Client: Which surface of the target does my binder cover? The target is a NUDIX hydrolase from Thermosphaera aggregans.

Target sequence: MSLLIPSVGGILVEGKSVLLVKRKNPPCRGFWSIPGGRQKPGETAFQAIVREMLEETGVLVEPIGVFGVIELIPKESGKAHYVIVEFVLRRVSGSLRAGSDAEDARFFSMDQLPENTGLATREIVSELLKSGGGFLNNCCRYRVFEIEHLCEAD

Starting binder: SSEYLRRELAKVENRLYVIEEVQENDDREGKRVLRRAFGEDLSVDDLREEFEEERERLIEEIANA

Predicted complex (target, then binder):
Amino acid sequence: MSLLIPSVGGILVEGKSVLLVKRKNPPCRGFWSIPGGRQKPGETAFQAIVREMLEETGVLVEPIGVFGVIELIPKESGKAHYVIVEFVLRRVSGSLRAGSDAEDARFFSMDQLPENTGLATREIVSELLKSGGGFLNNCCRYRVFEIEHLCEAD
Amino acid sequence: SSEYLRRELAKVENRLYVIEEVQENDDREGKRVLRRAFGEDLSVDDLREEFEEERERLIEEIANA
Repeated sequence: MSLLIPSVGGILVEGKSVLLVKRKNPPCRGFWSIPGGRQKPGETAFQAIVREMLEETGVLVEPIGVFGVIELIPKESGKAHYVIVEFVLRRVSGSLRAGSDAEDARFFSMDQLPENTGLATREIVSELLKSGGGFLNNCCRYRVFEIEHLCEAD
Repeated sequence: SSEYLRRELAKVENRLYVIEEVQENDDREGKRVLRRAFGEDLSVDDLREEFEEERERLIEEIANA
């Protein structure tokens, strides 16, 4: 019996760089990914992404659009199934500080991502590069990934 | 556990750090976003007080753990 977990993620691009966090916890421990986390009961998706960004990265952001929805589906029964609303963000205030649930938070040039970047994150960043900044006007993408394949290097 | 409590404390401290910066700079956009995210019926002063109370509770729980 799988848990269905509503989640949020946030794409913060500044110049040619995107903000990623290095995960402390499964899935994909030790991999860089788009920041985000689980939505709490009673919390809107807007509230969740603002809270998660503060907690994980130390910056105050505002959602300015929806990039799309990502699903992470387990092949194995009894594992978590995530449904993630991915927001496009702008920074309002705050300086970058890694949070309690992330090993590190850094901006990476979108054309020079680390090898240990999750598959979903790599696909999102590839889309950002191709759009050349037009992603703000183009909602919405929909992608599905098998969790077991997210963190396969190569 | 003490690890759980320290993680929760760090989260509250990140909120307070940003609130202090927003207030010191008289950052109108920061104030608006904070209120929208944490409580539109509250002032930023009220939010700061709420988070300071949460920080104090967590500090006491850590001391008593």

Consultant: It covers a target helix, two strands and nearby loops. The target's Phe46, Val50, Leu54, Leu60 and Val92 offer nonpolar surface, bordered by charged residues such as Glu55, Arg90, Arg97 and Asp101. Your binder meets them with its first two helices. All structures and outcomes here are computed, and none is measured in an assay.

Client: If Val22 to Asn, in the binder's first helix, were the only change, would binding stay the same?

Consultant: No, it is predicted to decrease. Val22 grazes the target's Leu60 and Ser93, while Asn keeps no lasting contact. Even that light nonpolar cover may be useful.

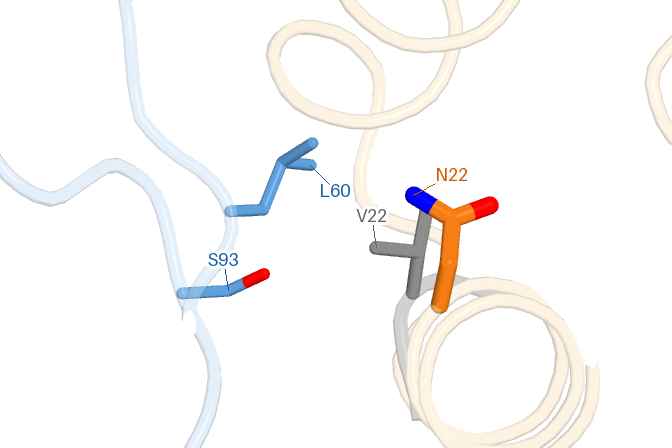
Val22 to Asn near the target's Leu60 and Ser93, with the old side chain gray, the new one orange and target residues blue. Only one of the repeated predictions is pictured each time, with dashes for its possible hydrogen bonds; the text goes by what most predictions agree on, which may be fewer bonds.

Client: Would Glu29 to Asp with Phe38 to Val, both in the second helix, be an improvement?

Consultant: No, a large predicted setback. Glu29 forms a salt bridge with the target's Arg90, and Phe38 rests against its Leu54. The mutant cannot be placed reliably. Both side chains shorten and may fall short of their partners, but their effects cannot be separated.

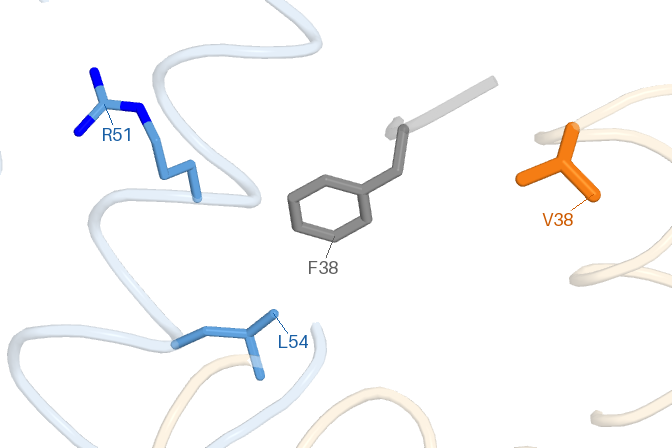
Phe38 to Val, overlaid on the earlier design's pose, with the target's Arg51 and Leu54.

Client: How does Leu34 to Lys, in that same helix, stack up against the starting design?

Consultant: Far behind in predicted binding. Leu34 sits against the target's Leu60, and with Lys no trustworthy binding arrangement emerges. Burying a charge against a hydrocarbon side chain is probably too costly.

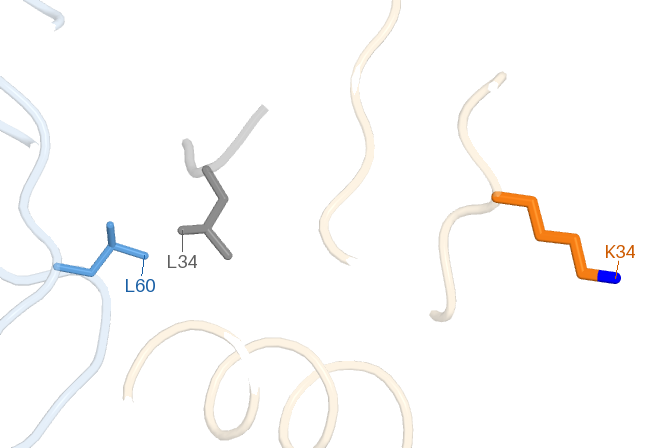
Leu34 to Lys, overlaid on the earlier design's pose, with the target's Leu60.

Client: Up, down or flat for Lys11 to Glu, in the first helix?

Consultant: Down, in the prediction. Lys11 lies against the target's Glu55. Glu keeps that contact but brings negative charge close to both Glu55 and the target's Asp101, so repulsion is the likely cause.

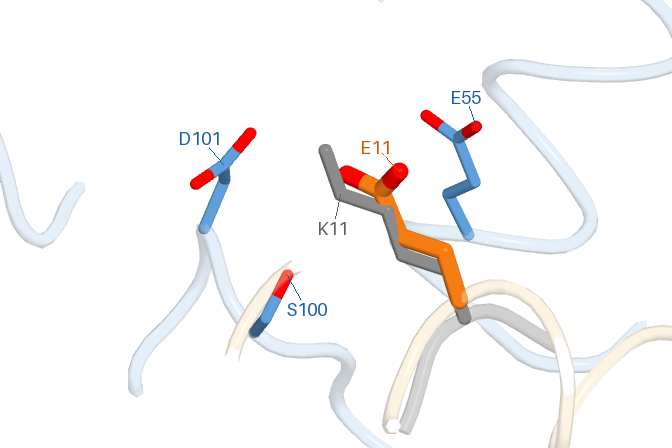
Lys11 to Glu beside the target's Glu55, Ser100 and Asp101.

Client: With Glu29 to Tyr and Arg36 to Met, would binding hold steady?

Consultant: No, it is expected to fall. Tyr29 trades the salt bridge to the target's Arg90 for a hydrogen bond to Glu62 and contact with Val92. Met36 touches the target's Phe46, as Arg did, and adds a backbone hydrogen bond with Gln47. However, the binder's Arg32 and Val33 lose their contacts with Glu62. The gains apparently fail to cover the losses, and neither substitution can be blamed alone.

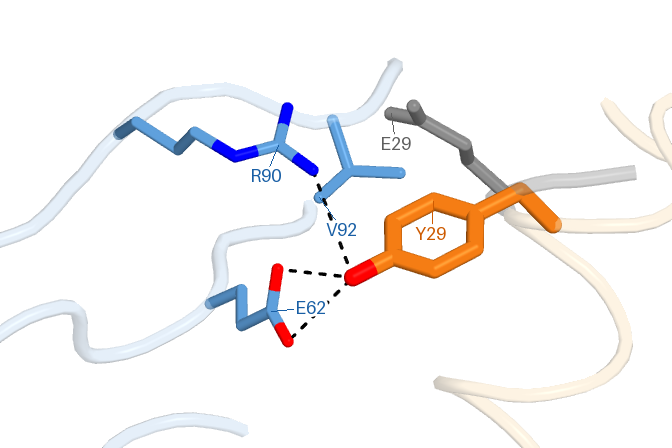
Glu29 to Tyr with the target's Glu62, Arg90 and Val92.

Client: Would Asp27 to Asn, in the loop between those helices, improve the binder?

Consultant: Yes, a predicted improvement, making this the best design so far. Asp27 only brushes the target's Val92 and Ser93, whereas Asn hydrogen-bonds to the Val92 backbone. The two are similar in size, but the amide can donate a hydrogen bond and carries no charge, which plausibly suits this spot.

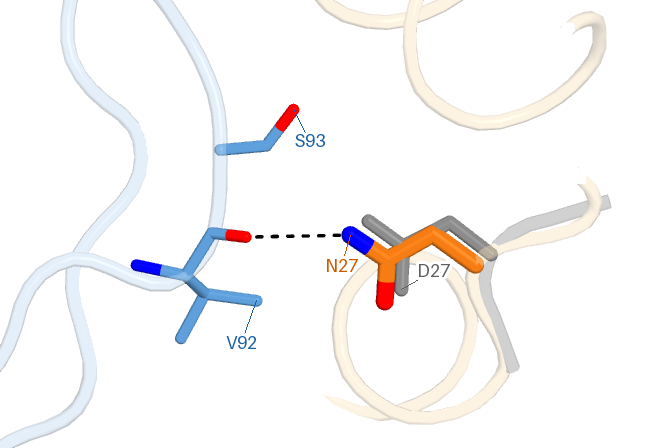
Asp27 to Asn beside the target's Val92 and Ser93.

Client: How does Leu34 to Gln compare with that design?

Consultant: Far behind, by prediction. The leucine's contact with the target's Leu60 again gives way to a complex with no dependable placement. Gln is neutral, so charge alone cannot explain the Lys result. The position seems to need a hydrophobic side chain.

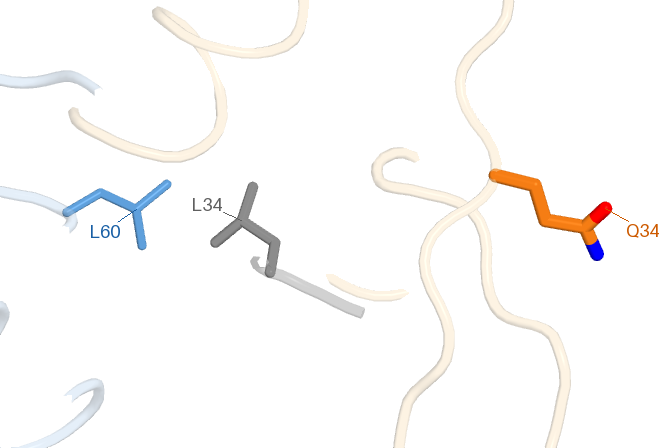
Leu34 to Gln, overlaid on the earlier design's pose, with the target's Leu60.

Client: Up, down or flat for Ala10 to Ser with Asn14 to Gln, in the first helix?

Consultant: Up, as computed, so both join Asn27 in the best design so far. Ala10 has no stable contact, while Ser just reaches the target's Gly99 and Ser100. Asn14, by this stage, only skims the target. Gln lies against the target's Arg97 and hydrogen-bonds to the backbones of Leu54 and Arg97. The binder's Arg7 also regains a salt bridge with Asp101. The longer amide may help, though the credit belongs to the pair.

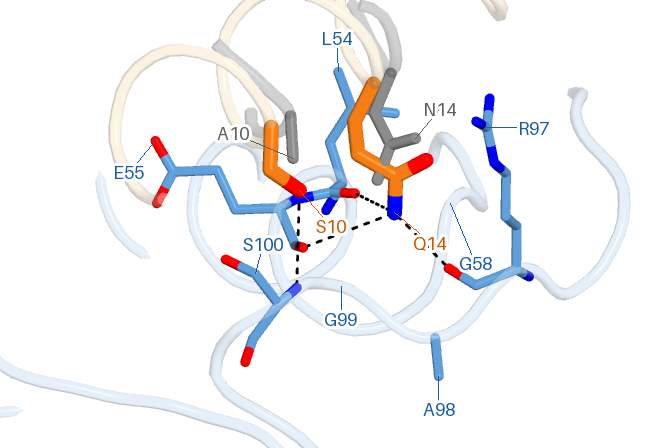
Asn14 to Gln and Ala10 to Ser, with target residues including Leu54, Arg97, Gly99 and Ser100.

Client: If Arg6 to Lys were the only difference, would binding remain the same?

Consultant: Yes, about the same in the model. Neither side chain engages the target steadily from this early point in the first helix, and the charge is conserved. Arg6 stays.

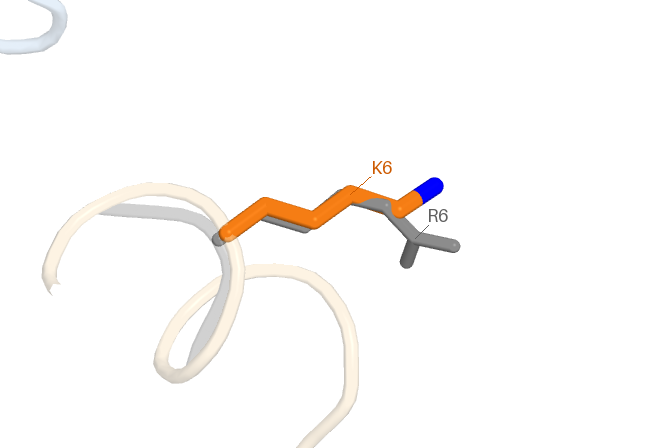
Arg6 to Lys, with no target residue close enough to be drawn.

Client: Would Ser10 to Gln, Gln14 to Phe and Glu24 to Ala together be a step forward?

Consultant: No, a lateral change in predicted binding, so none is kept. Gln10 settles against the target's Gly99 and Ser100, hydrogen-bonding to the latter. Phe14 gives up the backbone hydrogen bonds but spreads across the target's Leu54, Glu55, Gly58 and residues 97 to 99. Position 24 stays out of contact, while the binder's Glu21 gains a hydrogen bond to Ser93. Gains and losses may cancel.

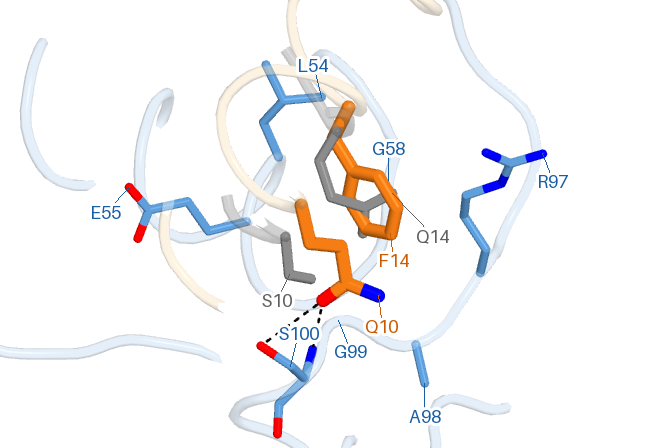
Gln14 to Phe and Ser10 to Gln, with target residues including Leu54, Glu55, Arg97 and Ser100.

Client: How does Gln14 to Phe with Val33 to Phe stack up?

Consultant: Far behind the best design so far in the prediction, with no reliable bound arrangement. Gln14's hydrogen bonds are removed, and Val33, nestled among the target's Val50, Leu60 and Glu62, becomes a bulky ring. Since the previous mutant tolerates Phe14, crowding at 33 is the likelier cause, though it is not isolated.

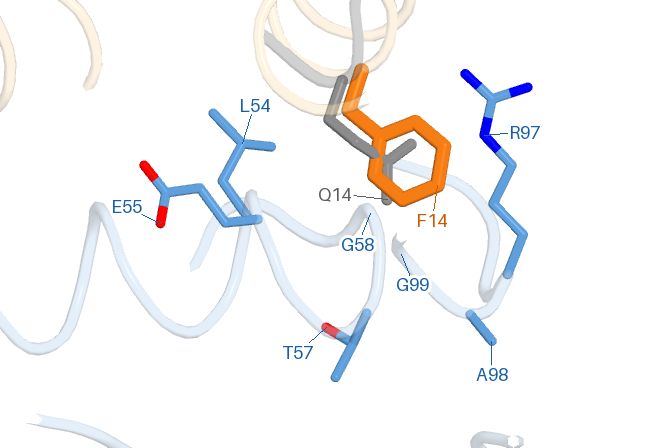
Gln14 to Phe, with target residues including Leu54, Glu55 and Arg97.

Client: Up, down or flat for Glu29 to Ile?

Consultant: Flat, as modelled, and Glu29 stays. Ile exchanges the salt bridge to the target's Arg90 for nonpolar contact with Val92, and the binder's Glu21 gains a hydrogen bond to Ser93. That salt bridge thus looks replaceable, and its loss alone may not explain the earlier mutants at 29.

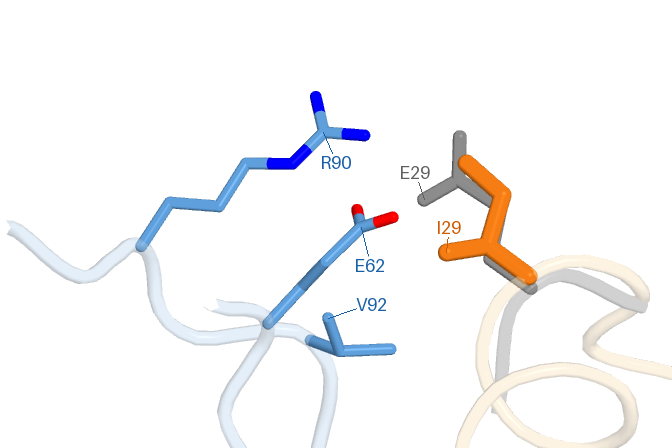
Glu29 to Ile with the target's Glu62, Arg90 and Val92.

Client: With Val18 to Gly, Val33 to Ile and Arg55 to Gln, would binding be unchanged?

Consultant: No, it is predicted to increase, and all three enter the best design so far. Val18 touches the target's Leu54 and Ser93, while Gly only grazes Leu54. Ile33 keeps valine's three target partners, perhaps filling the space better. The binder's position 55, in its third helix, makes no steady contact either way. Along the first helix, Ser10 gains a hydrogen bond to the target's Ser100, and Glu13 a backbone one with Arg97, while Gln14 and Glu21 lose some contacts. That helix may be resettling, but the contacts do not show which substitution helps.

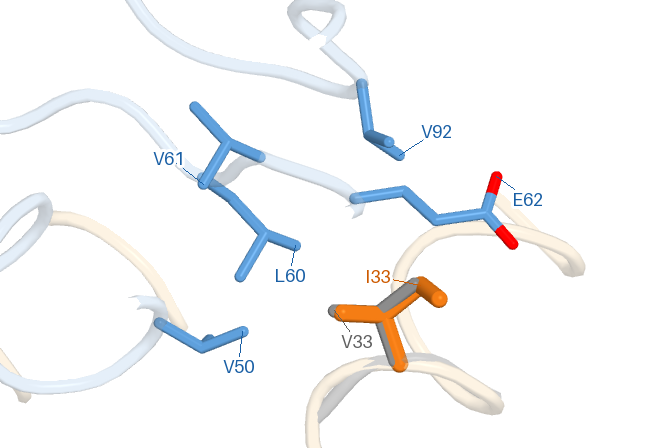
Val33 to Ile, with target residues including Val50, Leu60 and Glu62.

Client: Would Ala37 to Leu, in the second helix, improve on that?

Consultant: No, a predicted setback. Ala37 rests on the target's Val50, and Leu also reaches Gln47 and Arg51. But the binder's Ile33 shifts from Val50 to Val92, Arg36 leaves Phe46, and Arg15 loses its close fit against Glu55. The extra bulk seems to displace its neighbours.

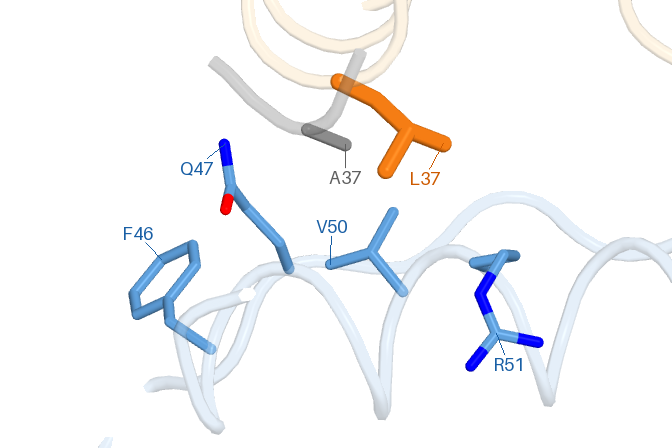
Ala37 to Leu with the target's Phe46, Gln47, Val50 and Arg51.

Client: And how does Ala37 to Ile compare?

Consultant: Also behind in predicted binding. Ile touches the target's Gln47 as well as Val50, but the binder's Ile33 and Arg15 lose the same contacts as with Leu. Two differently branched side chains cause similar disruption, which suggests size is the problem.

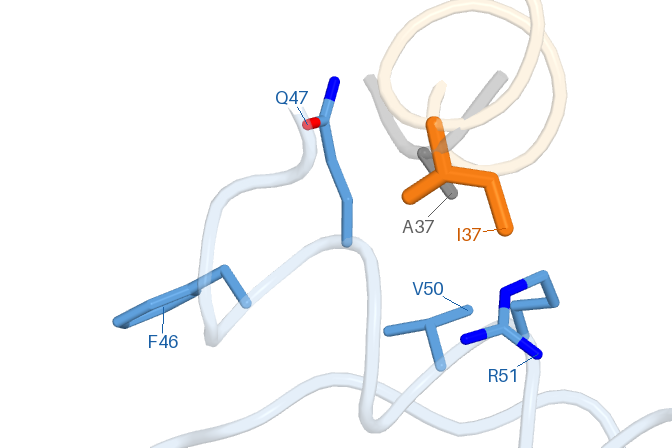
Ala37 to Ile with the target's Phe46, Gln47, Val50 and Arg51.

Client: Up, down or flat for Arg7 to Lys with Glu21 to Gln?

Consultant: Flat, by prediction, so neither is kept. Arg7's salt bridge to the target's Asp101 fades to glancing contact with Lys. Gln21 keeps Glu's contact with the target's Gly94 and adds a hydrogen bond to the Ser95 backbone. One may offset the other.

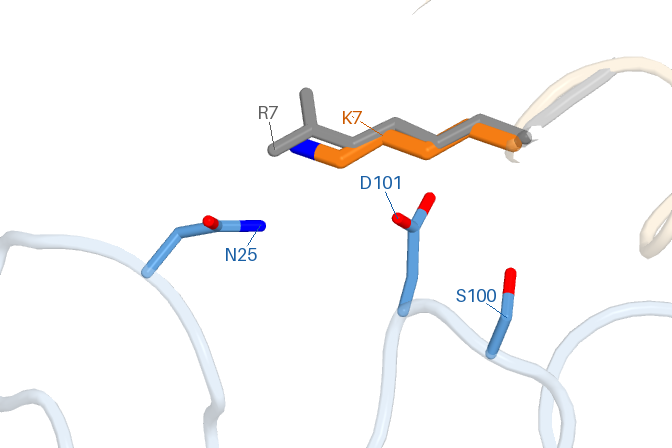
Arg7 to Lys near the target's Asn25, Ser100 and Asp101.

Client: Which design is best overall?

Consultant: The one carrying Ser10, Gln14, Gly18, Asn27, Ile33 and Gln55. Its predicted binding is far better than the starting design's, and its interface is modelled with confidence.

Final binder: SSEYLRRELSKVEQRLYGIEEVQENDNREGKRILRRAFGEDLSVDDLREEFEEEQERLIEEIANA

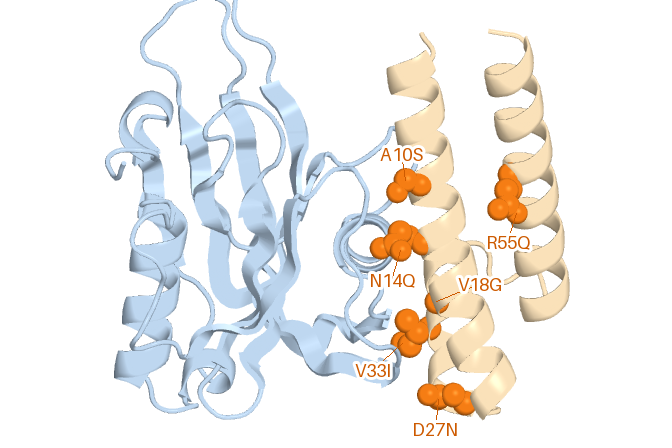
The final complex, with the target pale blue, the binder pale orange and side chains that differ from the start as orange spheres.

Client: So what does this target want from a binder?

Consultant: The predictions favor a snug hydrophobic centre: the binder's Ile33, Leu34, Ala37 and Phe38 against the target's Val50, Leu54 and Leu60. Around it, they favor hydrogen bonds, from Asn27 to the target's Val92 backbone and from Ser10 and Gln14 to its loop at 97 to 100. Positive residues at binder positions 7, 11 and 15 suit the target's Glu55 and Asp101, while position 29 accepts Glu or Ile. The predictions argue against polar residues at 34, Asn at 22, negative charge at 11, bulk at 37 and, less certainly, an aromatic ring at 33.